A binder for this site on the S-protein homolog from melon (Cucumis melo) faced a mixed surface, with hydrophobic side chains lying among polar and charged ones, mostly on loops. It had to cover the greasy groups while giving their polar neighbors partners in place of water.

Target sequence: MTSSLALGFSMFLLLPISLHATDELISLLPETTVTIVNEVGGPLLGIHCRSKQDDLGVNVVSSDKSYSFNFRPNVWGTTLFYCVFEWVKGQPHYFTIYDFKRDGKTCTNCRWLVYASGPCLQHSETSITCFPWNKNAPELKY

Starting binder, a helical protein of 91 residues: MLEGLKELAERGIFTKEEIKEFLEKASELSGLDVDELYKFFKSLSKEEIRERFKSLRDKIVDSEEDFDEDEAIEFFASVFVGWYKEWKAKQ

Predicted structure:
């Protein structure tokens, strides 16, 4: 393990590069929080979100309660989180809950009110923007 | 504009993993030694890095085409190689 990591790190050394100076450039895009509120009209909402790098697992949320997760959007502007929502057994619904291209300039605390008809991004107590469910399950790239 | 949106626009700063992927791709595209590319990268001020790479990210975000992550990294790397060549020509 350490030899493989050292060889991976030695591949950095074989590429005669030190990353010490670049550590100072870790000051990153602000953390983004996605909050999903169960408004589907049933007692429980199952939520399973994934990105290319992370599988957040299944989270079950009671009516009017929420599930939140934090992440740092990548520098490329390509961060995506796909979620599967289920509140009626065998009837999954799909939505890209975070898409940096759509959301990165809109919110860093992105609050979604998830209704049976679709998820709605909340801008204020009186302003929401609603979206249809995605038609297909997302294709995960390997 | 809220501070979150402004901060996103101003900060386009790399993680160590992002720097690694980026420089390795730039080396692959150019045939240049990663050490040479890294010398140029280090020559840029924090503000220059932020401004230049924010501009590239905005091009990805504002594009009508959808870029997957690998395509976006390649775009960043190819532009960076161009900047390196300009910098090197002035040495």
């Amino acid at each position: 393990m350490t030899s493989s990591l050292a060889l991976g790190f030695s591949m950095f050394l074989l590429l005669p590069i030190s990353l010490h100076a670049t550590d100072e450039l870790i000051s990153l895009l602000p953390e983004t929080t996605v909050t999903i509120v169960n408004e589907v009209g049933g007692p429980l909402l199952g939520i399973h979100c994934r990105s290319k790098q992370d599988d957040l697992g299944v989270n079950v949320v009671s009516s009017d309660k929420s599930y939140s997760f934090n992440f740092r959007p990548n520098v490329w502007g390509t961060t995506l989180f796909y979620c599967v929502f289920e509140w009626v057994k065998g009837q999954p619904h799909y939505f890209t809950i975070y898409d940096f291209k759509r959301d990165g300039k809109t919110c860093t605390n992105c609050r979604w009110l998830v209704y049976a008809s679709g998820p709605c991004l909340q801008h204020s107590e009186t302003s929401i923007t609603c979206f249809p469910w995605n038609k297909n399950a997302p294709e995960l790239k390997y | 504009m809220l501070e979150g949106l402004k901060e996103l626009a101003e900060r386009g700063i790399f993680t160590k993993e992002e720097i690694k992927e980026f420089l390795e791709k730039a080396s692959e595209l150019s045939g240049l030694d990663v050490d040479e590319l890294y010398k140029f990268f280090k020559s840029l001020s924090k503000e220059e890095i932020r401004e230049r790479f924010k501009s590239l990210r905005d091009k990805i975000v504002d594009s009508e085409e959808d870029f997957d992550e690998d395509e976006a990294i390649e775009f960043f790397a190819s532009v960076f190689v161009g900047w390196y060549k300009e910098w090197k020509a002035k040495q």

The starting binder met the target's Val75 and Trp76 loop, its helical Phe100, Lys101 and Lys105, and part of its N-terminal stretch. Each design made replacements in the best binder so far, called the template, and was compared with it. All structures and interface outcomes here were predicted by computation, and none was measured.

## Design 1: positions 65 and 73

Glu65 to Gly altered a loop residue whose backbone hydrogen-bonded to target Lys101, and Ile73 to Tyr altered a helix 5 residue resting against target Trp76. The pair was computed to be strongly unfavorable, and the template stayed. No reliable bound arrangement emerged. Glycine may have loosened the loop, or tyrosine may have crowded the tryptophan.

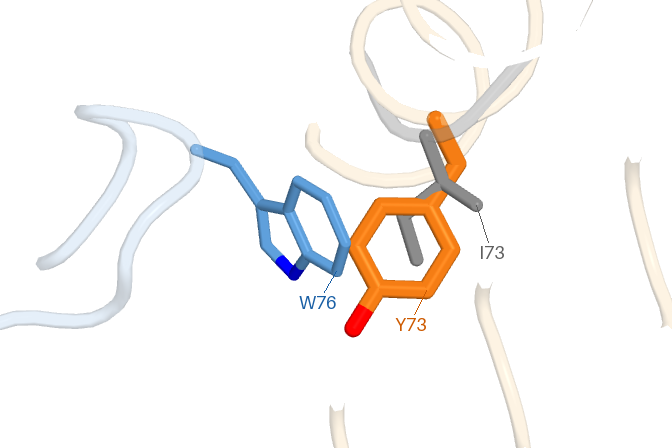
Ile73 to Tyr beside target Trp76, with the old side chain gray, the new one orange and the target's residues blue. Here and below, any dashes link polar atoms that lie close in one sampled model; the text counts only contacts that most of the models share.

## Design 2: positions 18, 42 and 72

The replacements were Glu18 to Asp, Lys42 to Arg and Ala72 to Ile. Glu18, in helix 2, lay against target Val75 and Trp76 and hydrogen-bonded to the Val75 backbone. Lys42 had no lasting contact, and Ala72 grazed target Trp76 and Thr78.

This set was computed to be very unfavorable and was dropped. The binder could not be placed with confidence. Aspartate may have been too short to reach the backbone, or isoleucine too bulky for the space at 72.

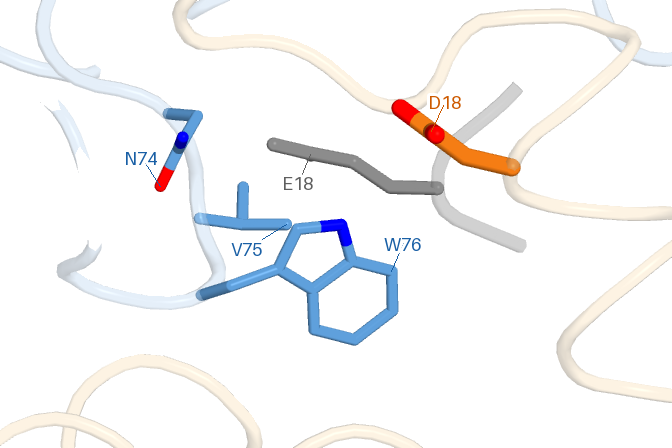
Glu18 to Asp with target Asn74, Val75 and Trp76.

## Design 3: positions 8, 60 and 65

Leu8 to Met changed a helix 1 residue clear of the target. Ile60 to Val trimmed a helix 4 residue that brushed target Trp76, Gly77, Thr78 and Lys101, while Glu65 to Asp shortened the residue bonded to that lysine.

The computed effect was neutral, leaving the template unchanged. In a shifted pose, Met8 reached target Thr22, Val60 no longer brushed Lys101, and binder Glu18 gained a salt bridge to target Arg72. Asp65 kept its bond, as suited a contact made through the backbone.

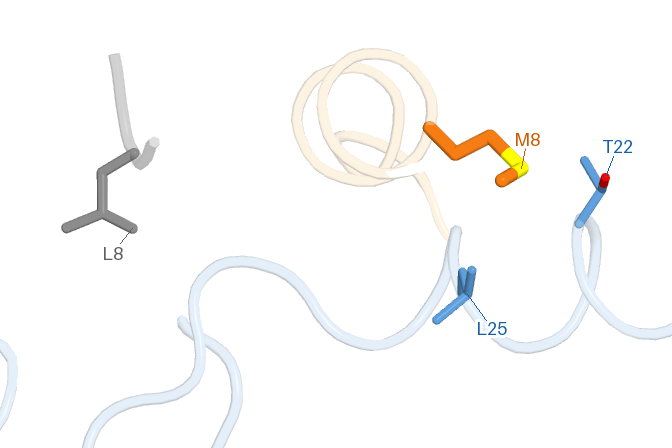
Leu8 to Met near target Thr22 and Leu25.

## Design 4: positions 18 and 60

Glu18 to Ile put hydrocarbon where an acid had bonded to the target's Val75 backbone, and Ile60 to Met changed the light contact along the same loop. Together they were computed to be unfavorable and were not kept.

Ile18 still touched target Trp76 but could not make the hydrogen bond, a plausible cause of the decline. Met60 only skimmed Trp76 and Lys101. The binder moved and its Phe14 left target Val75, and new contacts with target Ala21, Thr22 and Glu24 apparently did not compensate.

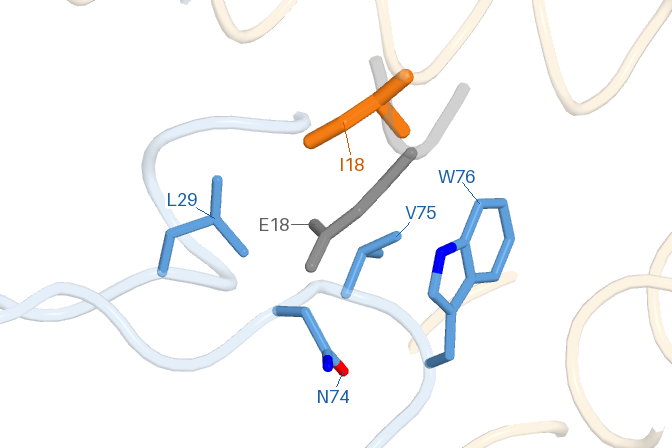
Glu18 to Ile with target Leu29, Asn74, Val75 and Trp76.

## Design 5: positions 50 and 58

Arg50 to Gln and Asp58 to Glu both lay in helix 4. Arg50 had no regular partner, and Asp58 touched target Lys105 only lightly. The combination was computed to be favorable and became the template.

With the binder repositioned, Gln50 settled against target Leu28 and Glu58 made no persistent contact. An uncharged side chain may have suited the leucine better, although neither replacement was tried alone.

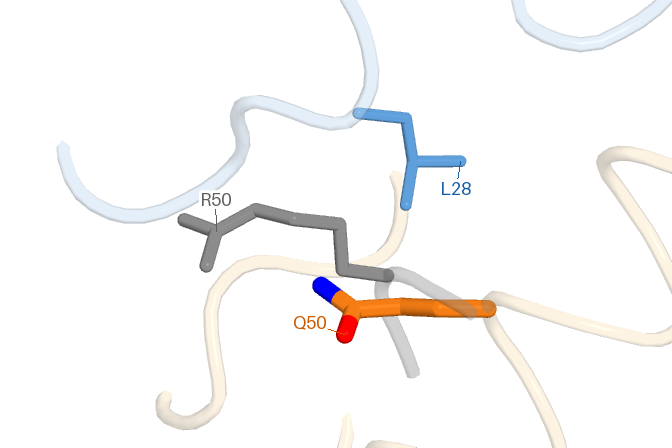
Arg50 to Gln beside target Leu28.

## Design 6: positions 2, 5 and 13

Leu2 to Ile and Leu5 to Val changed residues away from the target, while Ile13 to Phe enlarged a loop residue lying against target Leu28. These were computed to make little difference and were left behind.

The pose moved, and Phe13 only brushed target Leu25, Ile26 and Leu28, with positions 2 and 5 still out of contact. The larger ring seemed to find no snug fit.

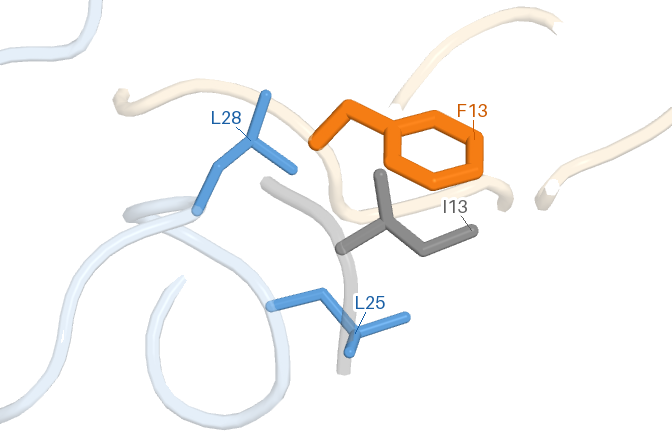
Ile13 to Phe near target Leu25 and Leu28.

## Design 7: positions 14 and 60

Phe14 to Leu reduced the loop side chain covering target Val75. It came with Ile60 to Val, at the position that grazed target Trp76, Gly77, Thr78 and Lys101. This pair was computed to be favorable, and both replacements entered the template.

Leu14 kept the Val75 contact in an adjusted pose, and Val60 stayed near the loop but not the lysine. Leucine may have fitted the small valine more closely. Val60 had also appeared in the neutral design 3, which hinted at a role for Leu14 without isolating it.

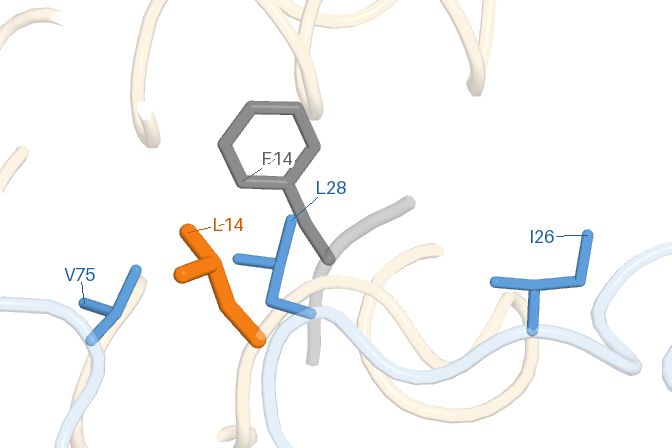
Phe14 to Leu with target Ile26, Leu28 and Val75.

## Design 8: positions 7, 14 and 76

Glu7 to Gln changed a residue outside the interface, Leu14 to Phe restored the ring at target Val75, and Phe76 to Val shrank a helix 5 residue pressed against target Trp76. The result was computed to be highly unfavorable, so the template stood.

The prediction gave no trustworthy complex. Earlier templates had accommodated Phe14, making the loss of the binder's aromatic cover for the tryptophan the likelier cause.

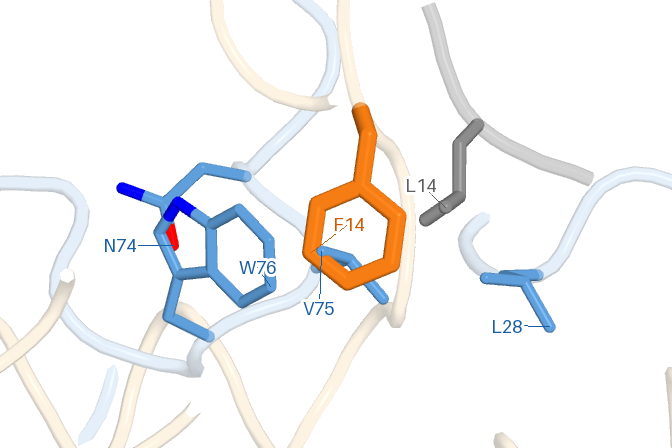
Leu14 to Phe with target Leu28, Asn74, Val75 and Trp76.

## Design 9: positions 3 and 11

Glu3 to Asp affected a residue with no target partner, and Arg11 to Leu removed a helix 1 charge that grazed target Leu25. The computed outcome was essentially unchanged, and neither was retained. The pose shifted, but neither new residue engaged the target, suggesting that both positions were peripheral.

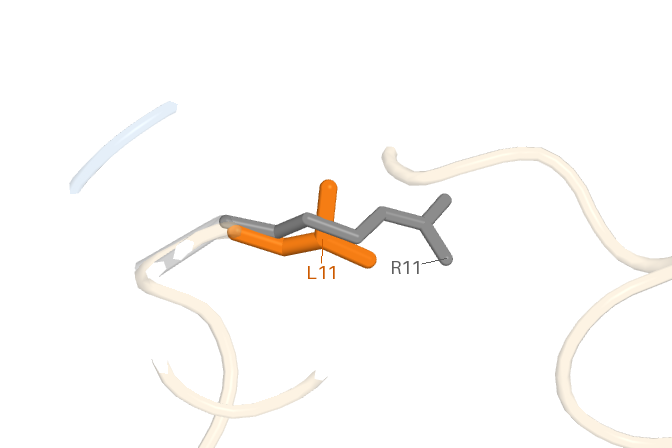
Arg11 to Leu, with no target residue close enough to be drawn.

## Design 10: positions 60, 61 and 63

Val60 to Asn, Val61 to Lys and Ser63 to Glu fell around the end of helix 4. Val60 skimmed the target's Trp76 loop, Val61 rested on target Phe100 and Lys101, and the Ser63 backbone bonded to Lys101.

The trio was computed to be severely unfavorable and was discarded. No dependable binding geometry was found. Lys61 would have put a positive charge beside the target's lysine while removing a hydrophobic contact, though the other replacements may have contributed.

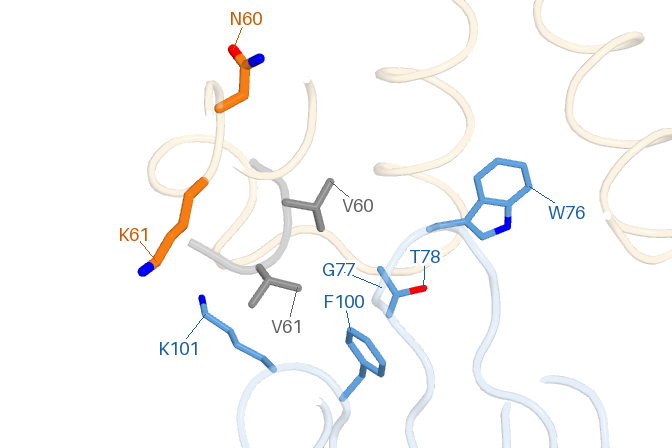
Val61 to Lys and Val60 to Asn with target Trp76, Gly77, Thr78, Phe100 and Lys101.

## Design 11: positions 16, 22 and 54

Lys16 to Glu and Lys54 to Ser changed residues with no stable target contact in this template. Phe22 to Leu removed a helix 2 ring lying against target Trp76. The set was computed to be favorable and was carried forward.

Leu22 only brushed the tryptophan, and Glu16 and Ser54 stayed clear. As the binder resettled, its Ile13 and Arg57 reached target Val75, Arg57 left target Leu29 and Trp76, and Glu69 gained a hydrogen bond to target Thr78. The smaller residue may have allowed this seating, or losing positive charge may have helped near a lysine-rich site.

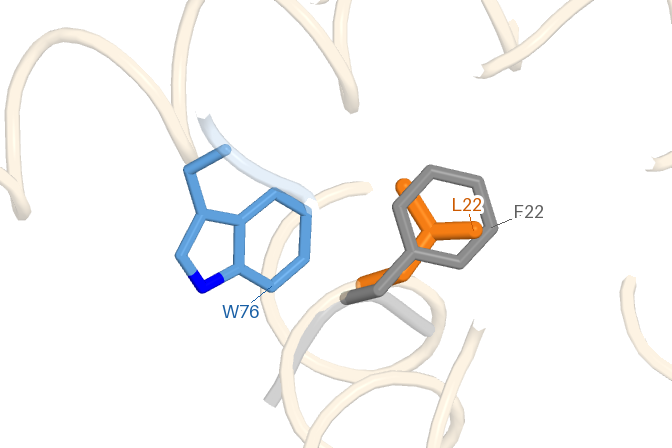
Phe22 to Leu beside target Trp76.

## Design 12: positions 17 and 21

In helix 2, Glu17 to Lys reversed a charge that had no target partner, and Glu21 to Gln neutralized one at the edge of target Trp76. The pair was computed to be neutral and was not adopted.

Lys17 brushed target Gln53 and Gln21 lay more fully against Trp76. However, the pose moved and binder Glu69 lost its bond to target Thr78, perhaps canceling any gain.

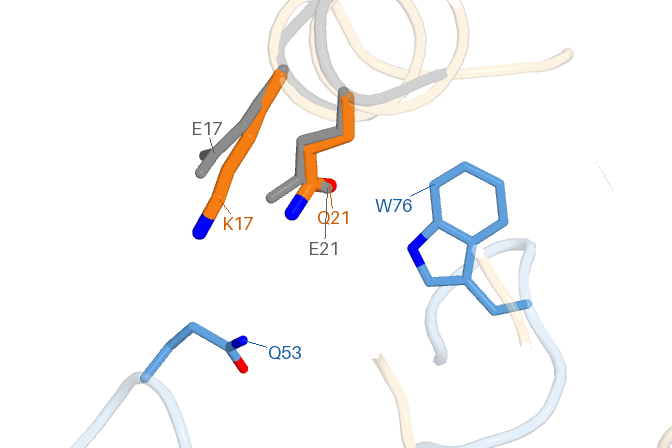
Glu21 to Gln and Glu17 to Lys with target Gln53 and Trp76.

## Design 13: positions 51 and 73

Glu51 to Lys changed a helix 4 residue off the interface, and Ile73 to Val shortened a contact with target Trp76. No appreciable change was computed, and the template remained.

Val73 still met the tryptophan, Lys51 stayed out of contact, and binder Ile13 picked up target Leu29. A smaller branched hydrocarbon appeared sufficient at 73.

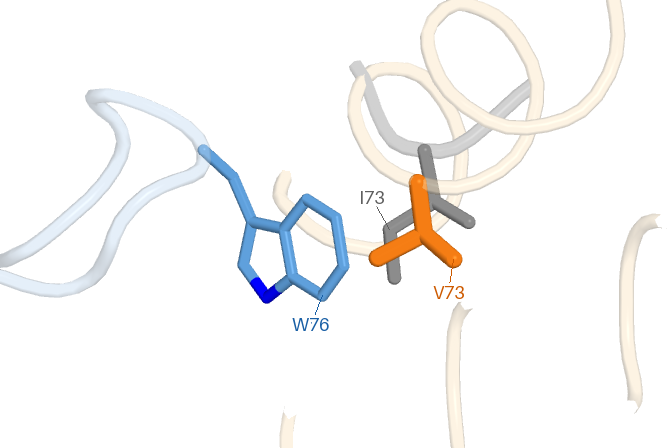
Ile73 to Val beside target Trp76.

## Design 14: positions 46 and 69

Lys46 to Met altered a noncontacting residue of helix 4. Glu69 to Asn shortened a helix 5 residue that lay against target Lys52 and Trp76 and hydrogen-bonded to Gln53, Asn74 and Thr78. This was computed to be unfavorable, and both were set aside.

In the altered pose, Asn69 retained only the Thr78 bond and Met46 remained apart from the target. Glutamate's reach and charge were probably needed to span this polar cluster.

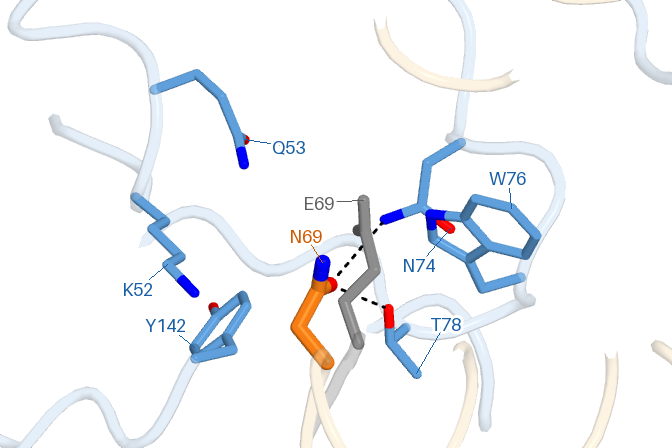
Glu69 to Asn with target Lys52, Gln53, Asn74, Trp76, Thr78 and Tyr142.

## Design 15: positions 11, 14 and 22

The replacements were Arg11 to Tyr, Leu14 to Met and Leu22 to Phe. Arg11 was by now out of contact, Leu14 covered target Val75, and Leu22 grazed target Trp76. Their joint effect was computed to be unfavorable, and the template held.

Tyr11 brushed target Leu25, Met14 touched Val75 and Trp76, and Phe22 returned to Trp76. The binder shifted, with its Arg57 regaining Trp76 while its Ile13, Arg57 and Phe76 all lost Val75. Extra bulk at the tryptophan may have pushed the binder off the valine.

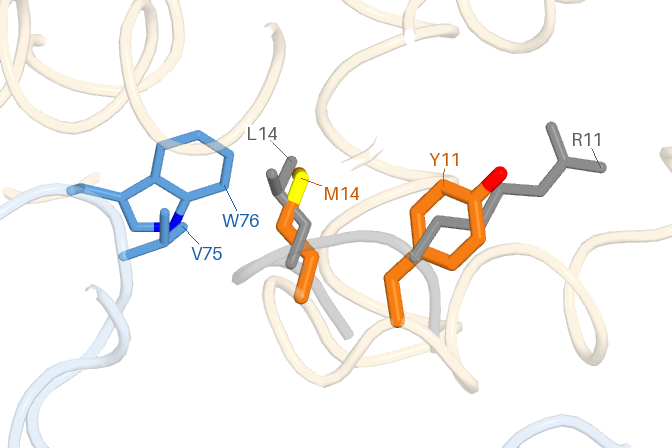
Leu14 to Met and Arg11 to Tyr, with target Val75 and Trp76.

## Design 16: positions 21 and 73

Glu21 to Gln was paired with Ile73 to Val, at residues that respectively skimmed and rested against target Trp76. The design was computed to be about level with the template, which was kept.

Both new side chains contacted the tryptophan. As in design 12, the pose shifted and binder Glu69 lost target Thr78, suggesting that Gln21 traded one contact for another.

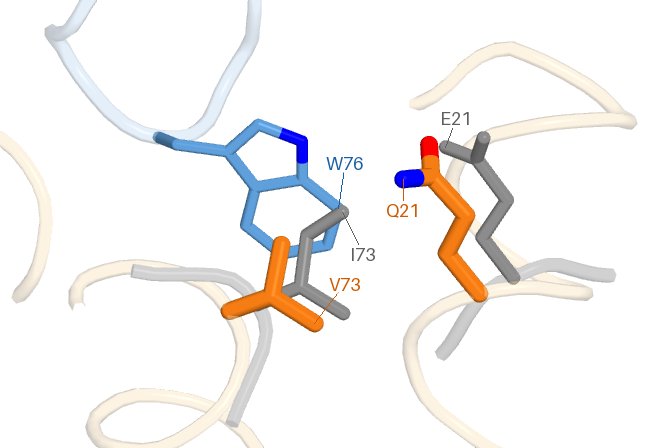
Ile73 to Val and Glu21 to Gln beside target Trp76.

## What the predictions favored

Design 11 was the best overall, computed to be far more favorable than the start, with a confidently predicted interface. It carried Phe14 to Leu, Lys16 to Glu, Phe22 to Leu, Arg50 to Gln, Lys54 to Ser, Asp58 to Glu and Ile60 to Val.

Final sequence: MLEGLKELAERGILTEEEIKELLEKASELSGLDVDELYKFFKSLSKEEIQERFSSLREKVVDSEEDFDEDEAIEFFASVFVGWYKEWKAKQ

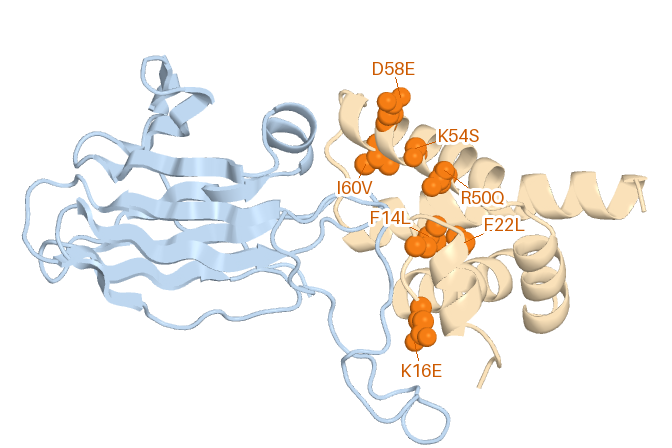
The final complex, with the target pale blue, the binder pale orange and side chains that differ from the start as orange spheres.

The predictions favored covering target Val75 and Trp76 together. Binder Ile13, Leu14 and Arg57 met the valine, a small branched residue at 73 met the tryptophan, and Phe76 touched both. Leucine at 14 and 22 accompanied better outcomes than bulkier choices.

Around this patch, they favored long acidic side chains: Glu18 for the target's Val75 backbone and Arg72, and Glu69 for its Gln53, Asn74 and Thr78. Hydrophobic Val61 met target Phe100 and Lys101, and the binder's backbone at 63 and 65 also held Lys101. Binder Asp62, Asp66 and Asp70 paired with target Lys105, Lys101 and Lys52, respectively.

Since replacements always came in groups, the cautions were inferences. The predictions argued against shortening Glu18 or Glu69, making 18 hydrophobic, shrinking Phe76, adding bulk at 72 or 73, putting glycine at 65, and placing polar or positive side chains at 60 and 61.